Interviewer: A phenylalanine on one of the target's helices sits among side chains from both antibody chains. The target is a DUF2007 domain-containing protein from a Bacillota bacterium, and the binder is an antibody Fv, with each chain numbered sequentially.

Target: MSMKLLVNCRDDFEAQMLEDVLKSANIPVHRQYRGFGDAAKIYTGLGQDVDLYVREQNLEEARQLLEAFRDGALDHEDQI

Starting design: VH: EVQLVESGGGLVKPGGSLKLSCAASGFTFSSAWMSWVRQTPEKRLEWVAMINPGGSVKYYPDSVKGRFTISRDNAKNTLYLQMSSLRSEDTAMYYCARLYNLSGFDYWGQGTLVTVSA VL: DIQMTQSPASQSASLGESVTITCLASQTISNVLAWYQQKPGKSPQLLIYAASKLADGVPSRFSGSGSGTKFSFKISSLQAEDFVSYYCQQSYTSSLTFGGGTKLEIK

This is the structural model for those sequences.
Amino acid sequence: MSMKLLVNCRDDFEAQMLEDVLKSANIPVHRQYRGFGDAAKIYTGLGQDVDLYVREQNLEEARQLLEAFRDGALDHEDQI
Amino acid sequence: EVQLVESGGGLVKPGGSLKLSCAASGFTFSSAWMSWVRQTPEKRLEWVAMINPGGSVKYYPDSVKGRFTISRDNAKNTLYLQMSSLRSEDTAMYYCARLYNLSGFDYWGQGTLVTVSA
Amino acid sequence: DIQMTQSPASQSASLGESVTITCLASQTISNVLAWYQQKPGKSPQLLIYAASKLADGVPSRFSGSGSGTKFSFKISSLQAEDFVSYYCQQSYTSSLTFGGGTKLEIK
């Protein structure tokens, strides 16, 4: 089973929020940090990029879940 | 329906402490990012704390870091804000709010007033 | 921290007119911006999220646009209940910040 890149997050904050969504759906996720892109470009004040990986069999479900979350379709309230 | 009800506000002297509560109902509290937001007498809105669903990750602005602690009890559907070393500039209406995905707060309580005065 | 500069601080207008309120971010916030309405004595209510998406139940006379650093909020065909306060807010970073607010007053 191979791990596939799901999404690049801009920082730990975005990564944590998306991980919490994935965990609520029982999708295991791995966070992998990228340092600053080129070390010669450090001190620009940019945050640290974070990649989220999932197993290949979960990739499509994870993508659909994140799209629904960003569009506001994951409502925490029952609707009748 | 989603309801957020704050309590615990009051009058306190500078240097004092106060613990706010927010009772949540009408949604799955344990799946939501929750926040405290305050509104000053000058009507400025200021975010003061945020906590993830599991309660393990917390964020604060520098103005309250080290003085305020956000916490939650998912079994009781309750959000808390422990405030200490209170200052006059902490005088505000304190709202409990639910973060809506990555953008904005979709439900707010009615607020609880904290007045810090000598 | 990302400063949100909201203008104008107050605006007068007549029923049926349109108004535009702006927020400028001190650095890019992509589209991670919300607009709130606050009636006197009440808590804020979400109107717009993701810069341009209407929250459920919000009338279509409200709209938002922009990305990056400049954002606009427009109310078309002003109604009496619209003469209240409005705020923008970014949640692009973990240090959330609000604009200073705009009070809309009937002329």

What surrounds that phenylalanine?

Designer: Target F13 meets VH W33, M50 and Y59, and VL S94. Its helix also presents Q16, M17 and D20, while CDR-H3 reaches target F69 and G72. Every structure and change in binding here is computed, not measured.

Interviewer: VL T93, in CDR-L3, grazes target R10 and F13. Rate T93L: helps, hurts or neutral?

Designer: It hurts, in the prediction. The mutant has no reliable pose, and such faint original contacts don't explain why.

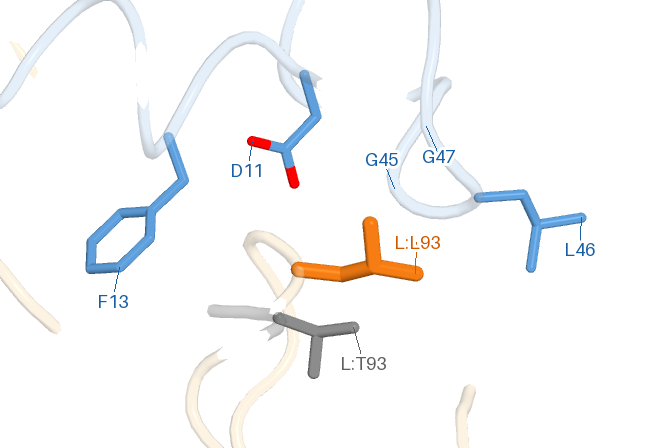
VL T93L near target D11, F13 and L46, with the old side chain gray, the new one orange and target residues blue. In every panel, a dashed line is a polar contact in that particular model; the text counts only contacts that most of the models share.

Interviewer: VH F27, in CDR-H1, has no stable contact. VH N101, in CDR-H3, rests against target F69 and hydrogen-bonds to its backbone. Does F27I with N101D make a weaker binder?

Designer: Yes, it is predicted to be weaker, and its placement is uncertain. Aspartate may sit poorly near a backbone carbonyl, but either mutation could be responsible.

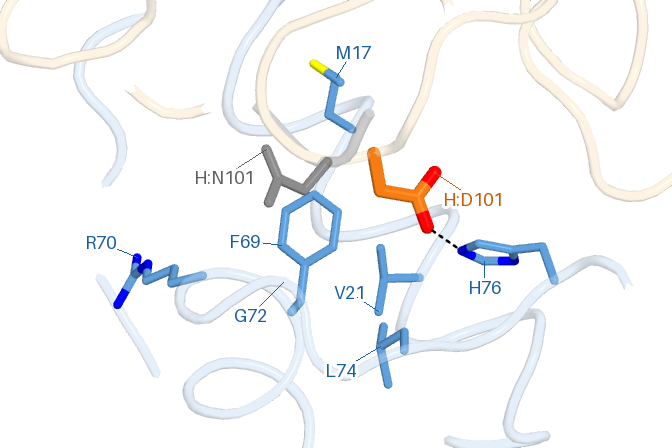
VH N101D with target M17, F69, R70 and G72.

Interviewer: VH G26, in CDR-H1, just brushes target E77. Would G26D outcompete the best design so far?

Designer: Plausibly not; they look evenly matched. The aspartate makes no lasting contact, so its charge probably matters little.

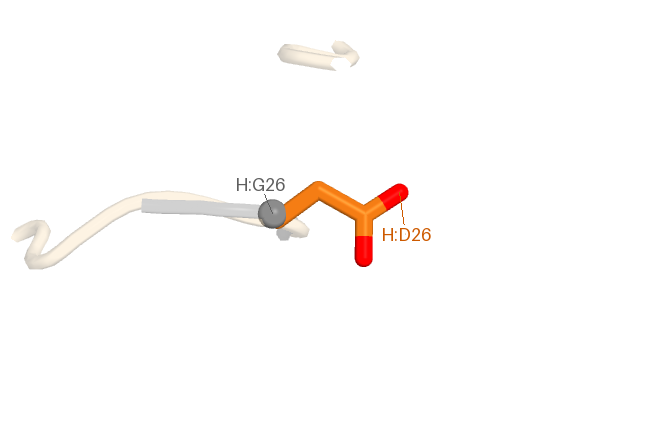
VH G26D, with no target residue close enough to draw.

Interviewer: VL S91, in CDR-L3, lightly touches target R10 and F13. Is S91G expected to keep, gain or lose binding?

Designer: Likely to keep it. Glycine retains those light touches, suggesting the hydroxyl adds little. The VH N101 hydrogen bond disappears without evident cost.

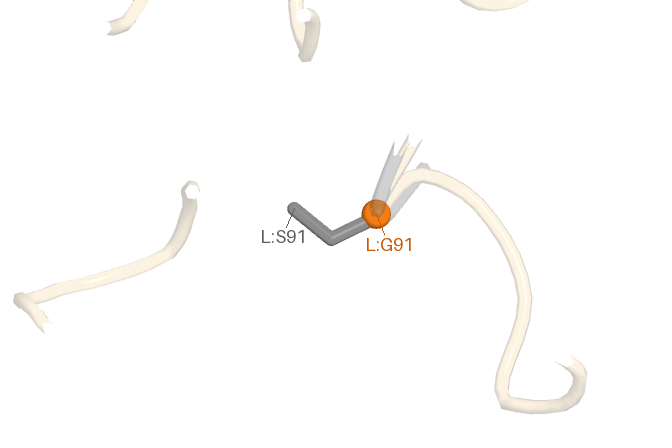
VL S91G, with no target residue within drawing range.

Interviewer: VH L102, in CDR-H3, lies against target M17 and F69, and VL S94, in CDR-L3, against F13. Does L102T with S94D help or hurt?

Designer: Neither, as modelled. Both replacements keep their partners, though the VH N101 hydrogen bond again goes. These positions seem to tolerate more polarity, at least together.

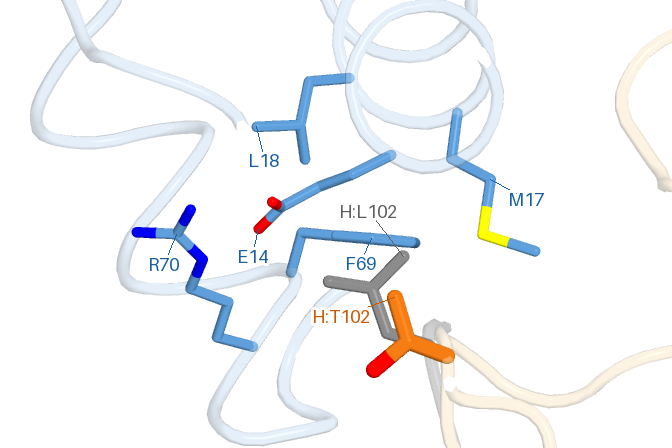
VH L102T with target E14, M17, L18 and F69.

Interviewer: VL Y92, in CDR-L3, leans on target R10 and hydrogen-bonds to it through its own backbone. How do you rate Y92W?

Designer: Neutral, by prediction. Both interactions survive, probably because either ring can lie along an arginine and the bond needs no particular side chain.

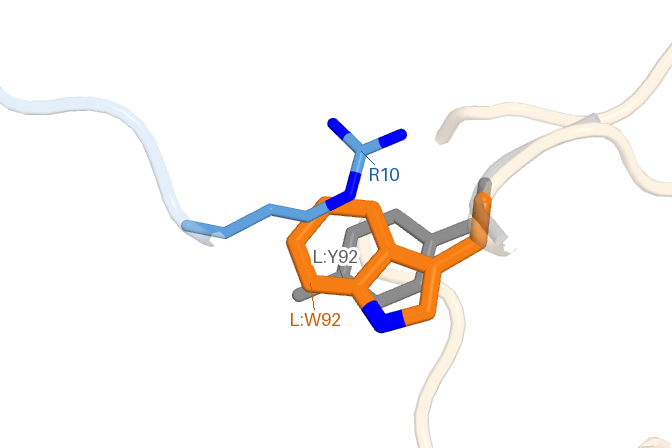
VL Y92W beside target R10.

Interviewer: VH W33, in CDR-H1, covers target F13, Q16 and M17 and hydrogen-bonds to D20. Does W33K weaken binding?

Designer: Yes, predicted binding is far weaker, and no dependable pose emerges. Lysine could in principle pair with D20, but presumably cannot replace a broad, rigid ring that both covers nonpolar surface and donates a hydrogen bond.

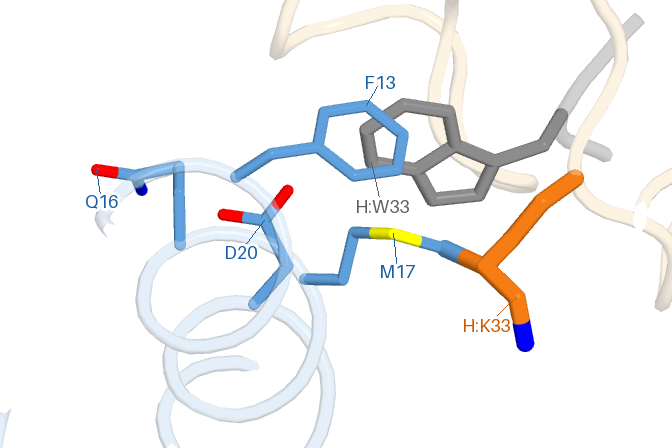
VH W33K with target F13, Q16, M17 and D20.

Interviewer: VH Y59, in CDR-H2, presses against target F13. Would Y59N beat the best design so far?

Designer: No, it would plausibly lose by a wide margin. Its binding position is unresolved. Short, polar asparagine probably leaves F13 without an aromatic partner it needs.

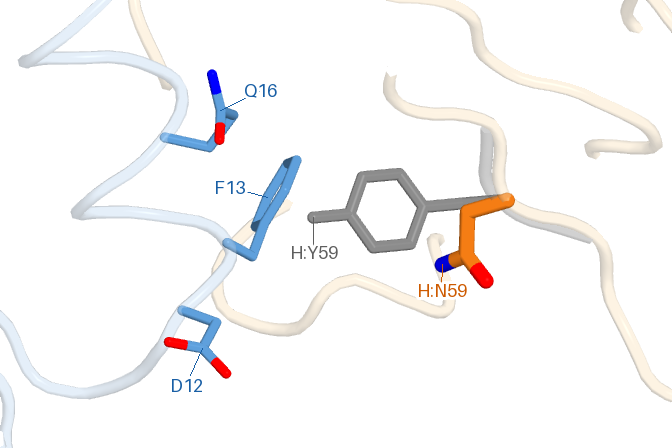
VH Y59N laid onto the earlier design's pose, with target D12, F13 and Q16.

Interviewer: VH R98, in CDR-H3, contacts target H76, and VL Y92 lies along R10. Should R98W with Y92H keep, gain or lose binding?

Designer: It is likely to lose a great deal, with no convincing pose. The pair removes a positive charge near an acidic stretch of the target and shrinks the ring beside R10. Either could matter.

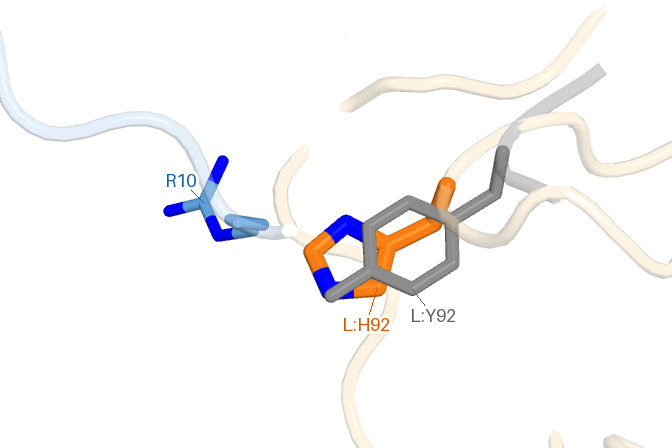
VL Y92H beside target R10.

Interviewer: VH L99, in CDR-H3, touches target M17. Does L99M help or hurt when combined with VL Y92Q, at the R10 contact?

Designer: The pair is predicted to hurt, leaving the pose uncertain. Both mutants lacking a large ring at VL 92 fare worse, which is suggestive, but each carries a second mutation.

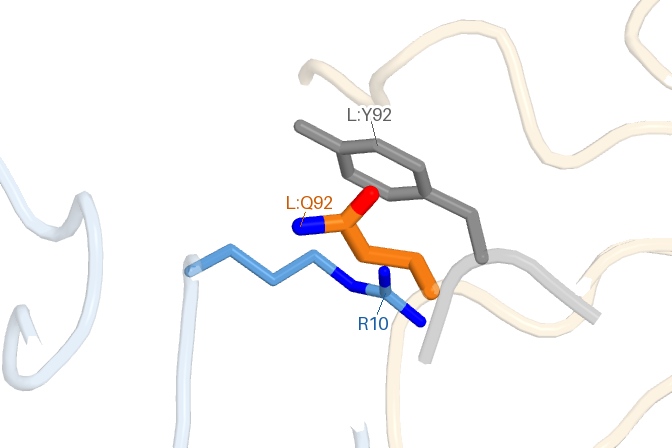
VL Y92Q beside target R10.

Interviewer: Neither VH F27 nor VL S30, in CDR-L1, holds a steady contact. What is your rating for F27T with S30E?

Designer: It helps, the prediction says, and this becomes the best design so far. VH T27 skims target E77, VL E30 has no regular partner, and the VH N101 hydrogen bond is lost. Those contacts don't explain the gain, and neither mutation can claim it alone.

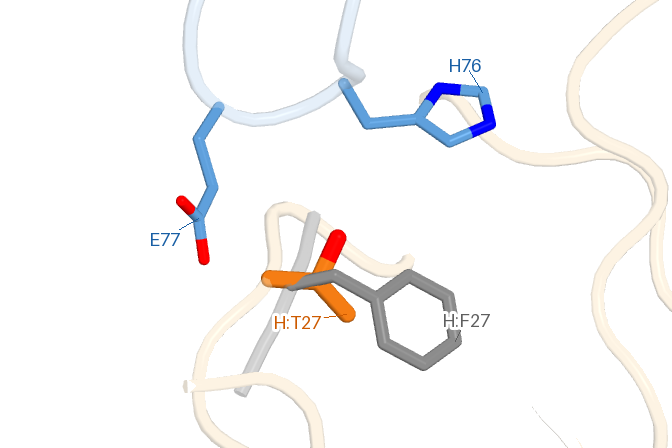
VH F27T near target H76 and E77.

Interviewer: VH G54, in CDR-H2, has no consistent target contact. Does adding G54D make a weaker binder?

Designer: Not weaker; predicted to be stronger, in fact, so it is carried forward. The aspartate has no steady partner either. An effect on loop shape is possible, but the contacts offer no explanation.

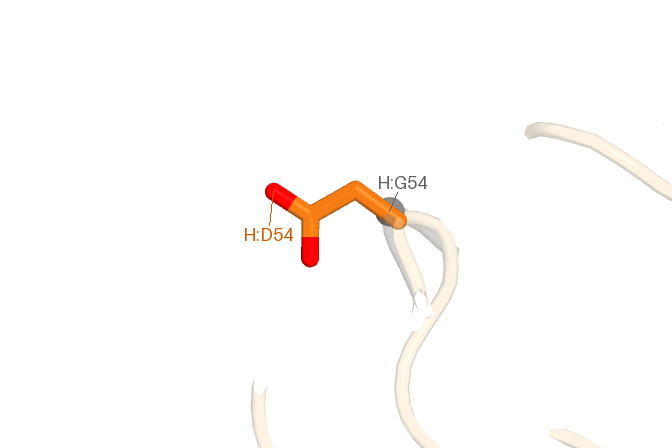
VH G54D, with no target residue near enough to show.

Interviewer: Next door, VH P53 sits against target D20. Would P53I outcompete the best design so far?

Designer: Yes, plausibly it would, and it stays in. Isoleucine keeps that contact and adds a hydrogen bond from its backbone to D20. VH W33 now packs against D20 too, while VL Y49 loses contact with target G72. Proline has no backbone NH, so supplying one to the carboxylate may account for the gain.

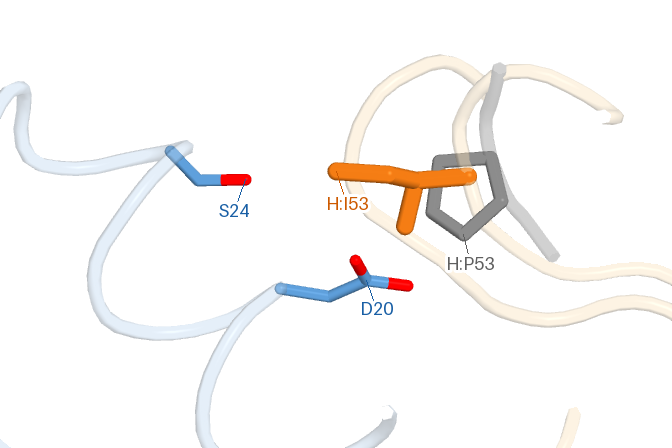
VH P53I with target D20 and S24.

Interviewer: Back to VH L99, against target M17. Is L99F expected to keep, gain or lose binding?

Designer: Likely to keep it, so leucine remains. The ring reaches both F13 and M17, and VH Y100 picks up target D75. But VL D56 also comes near D75, and repulsion between them may cancel the extra packing.

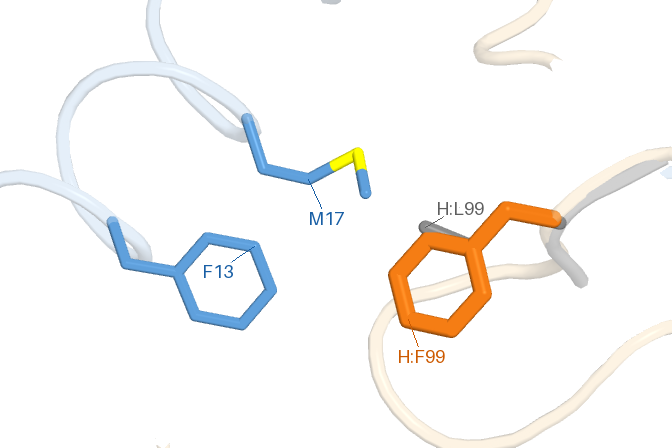
VH L99F with target F13 and M17.

Interviewer: VH V57, in CDR-H2, rests on target Q16. Does V57L help or hurt?

Designer: It hurts, as computed. Leucine still meets Q16, but the backbone bond from VH I53 to D20 is gone. The longer side chain may nudge the loop out of position.

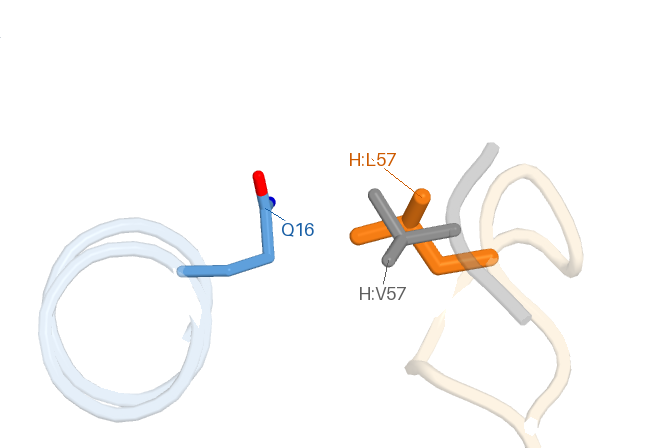
VH V57L beside target Q16.

Interviewer: VH I53 packs against target D20 and bonds to it through its backbone. VH Y100, in CDR-H3, lies on target G72 and hydrogen-bonds to that residue's backbone. Rate I53Y with Y100H.

Designer: It is predicted to hurt, so both are dropped. Tyrosine touches D20 without the bond, and histidine loses hold of G72, although VH N101 regains its bond to F69. A backbone NH alone evidently doesn't secure the D20 bond, and histidine may be too short, but I can't divide the blame.

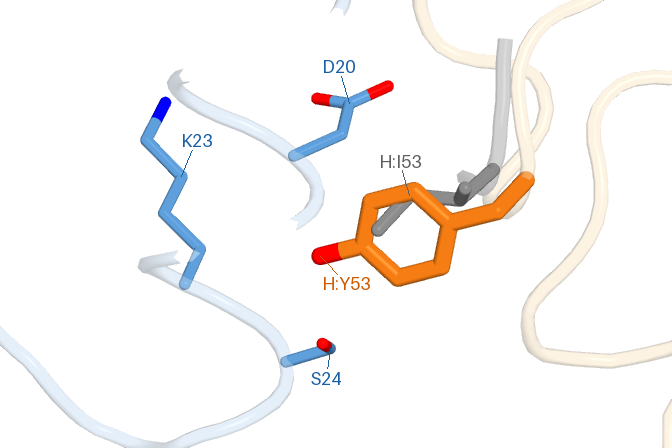
VH I53Y with target D20, K23 and S24.

Interviewer: VH T28, in CDR-H1, has no persistent contact. Does T28S weaken binding?

Designer: Not weaker, just equivalent in the prediction, so threonine stays. Serine hydrogen-bonds to target E77, but an exposed bond at the rim may be worth little more than one to water.

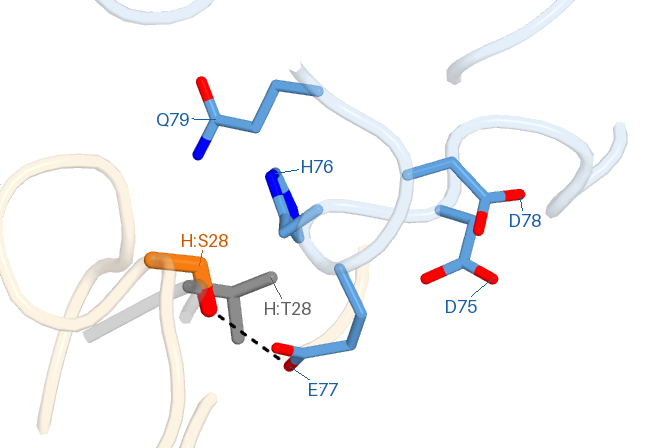
VH T28S near target D75, H76, E77 and D78.

Interviewer: Which design is best overall?

Designer: The one carrying VH F27T, P53I and G54D with VL S30E. It is predicted to bind far better than the start, with moderate confidence in the modelled interface.

Final design: VH: EVQLVESGGGLVKPGGSLKLSCAASGTTFSSAWMSWVRQTPEKRLEWVAMINIDGSVKYYPDSVKGRFTISRDNAKNTLYLQMSSLRSEDTAMYYCARLYNLSGFDYWGQGTLVTVSA VL: DIQMTQSPASQSASLGESVTITCLASQTIENVLAWYQQKPGKSPQLLIYAASKLADGVPSRFSGSGSGTKFSFKISSLQAEDFVSYYCQQSYTSSLTFGGGTKLEIK

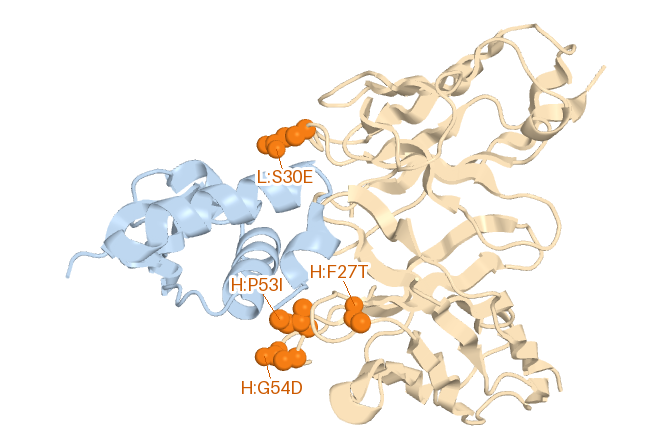
The whole final complex, with the target pale blue, the binder pale orange and side chains that differ from the start as orange spheres.

Interviewer: What does this target want from a binder?

Designer: The predictions favor large aromatics at VH 33 and 59 around target F13, with nonpolar VH M50 alongside and leucine or phenylalanine at VH 99 against M17. Target D20 suits hydrogen-bond donors: VH W33, N52 and the backbone of I53, with compact V57 nearby.

Around that core, they favor tyrosine or tryptophan at VL 92 against R10 and, more tentatively, VH Y100 against G72. VH N101 and L102 cover F69, while positive VH R98 and VL K53 form salt bridges with target D75 and D71. VH T27, VH D54 and VL E30 are worth keeping, though their benefit is unexplained.

They argue against trading the core rings for charged or small polar side chains, and against leucine at VH 57 or VL 93. An extra contact alone does not promise better predicted binding.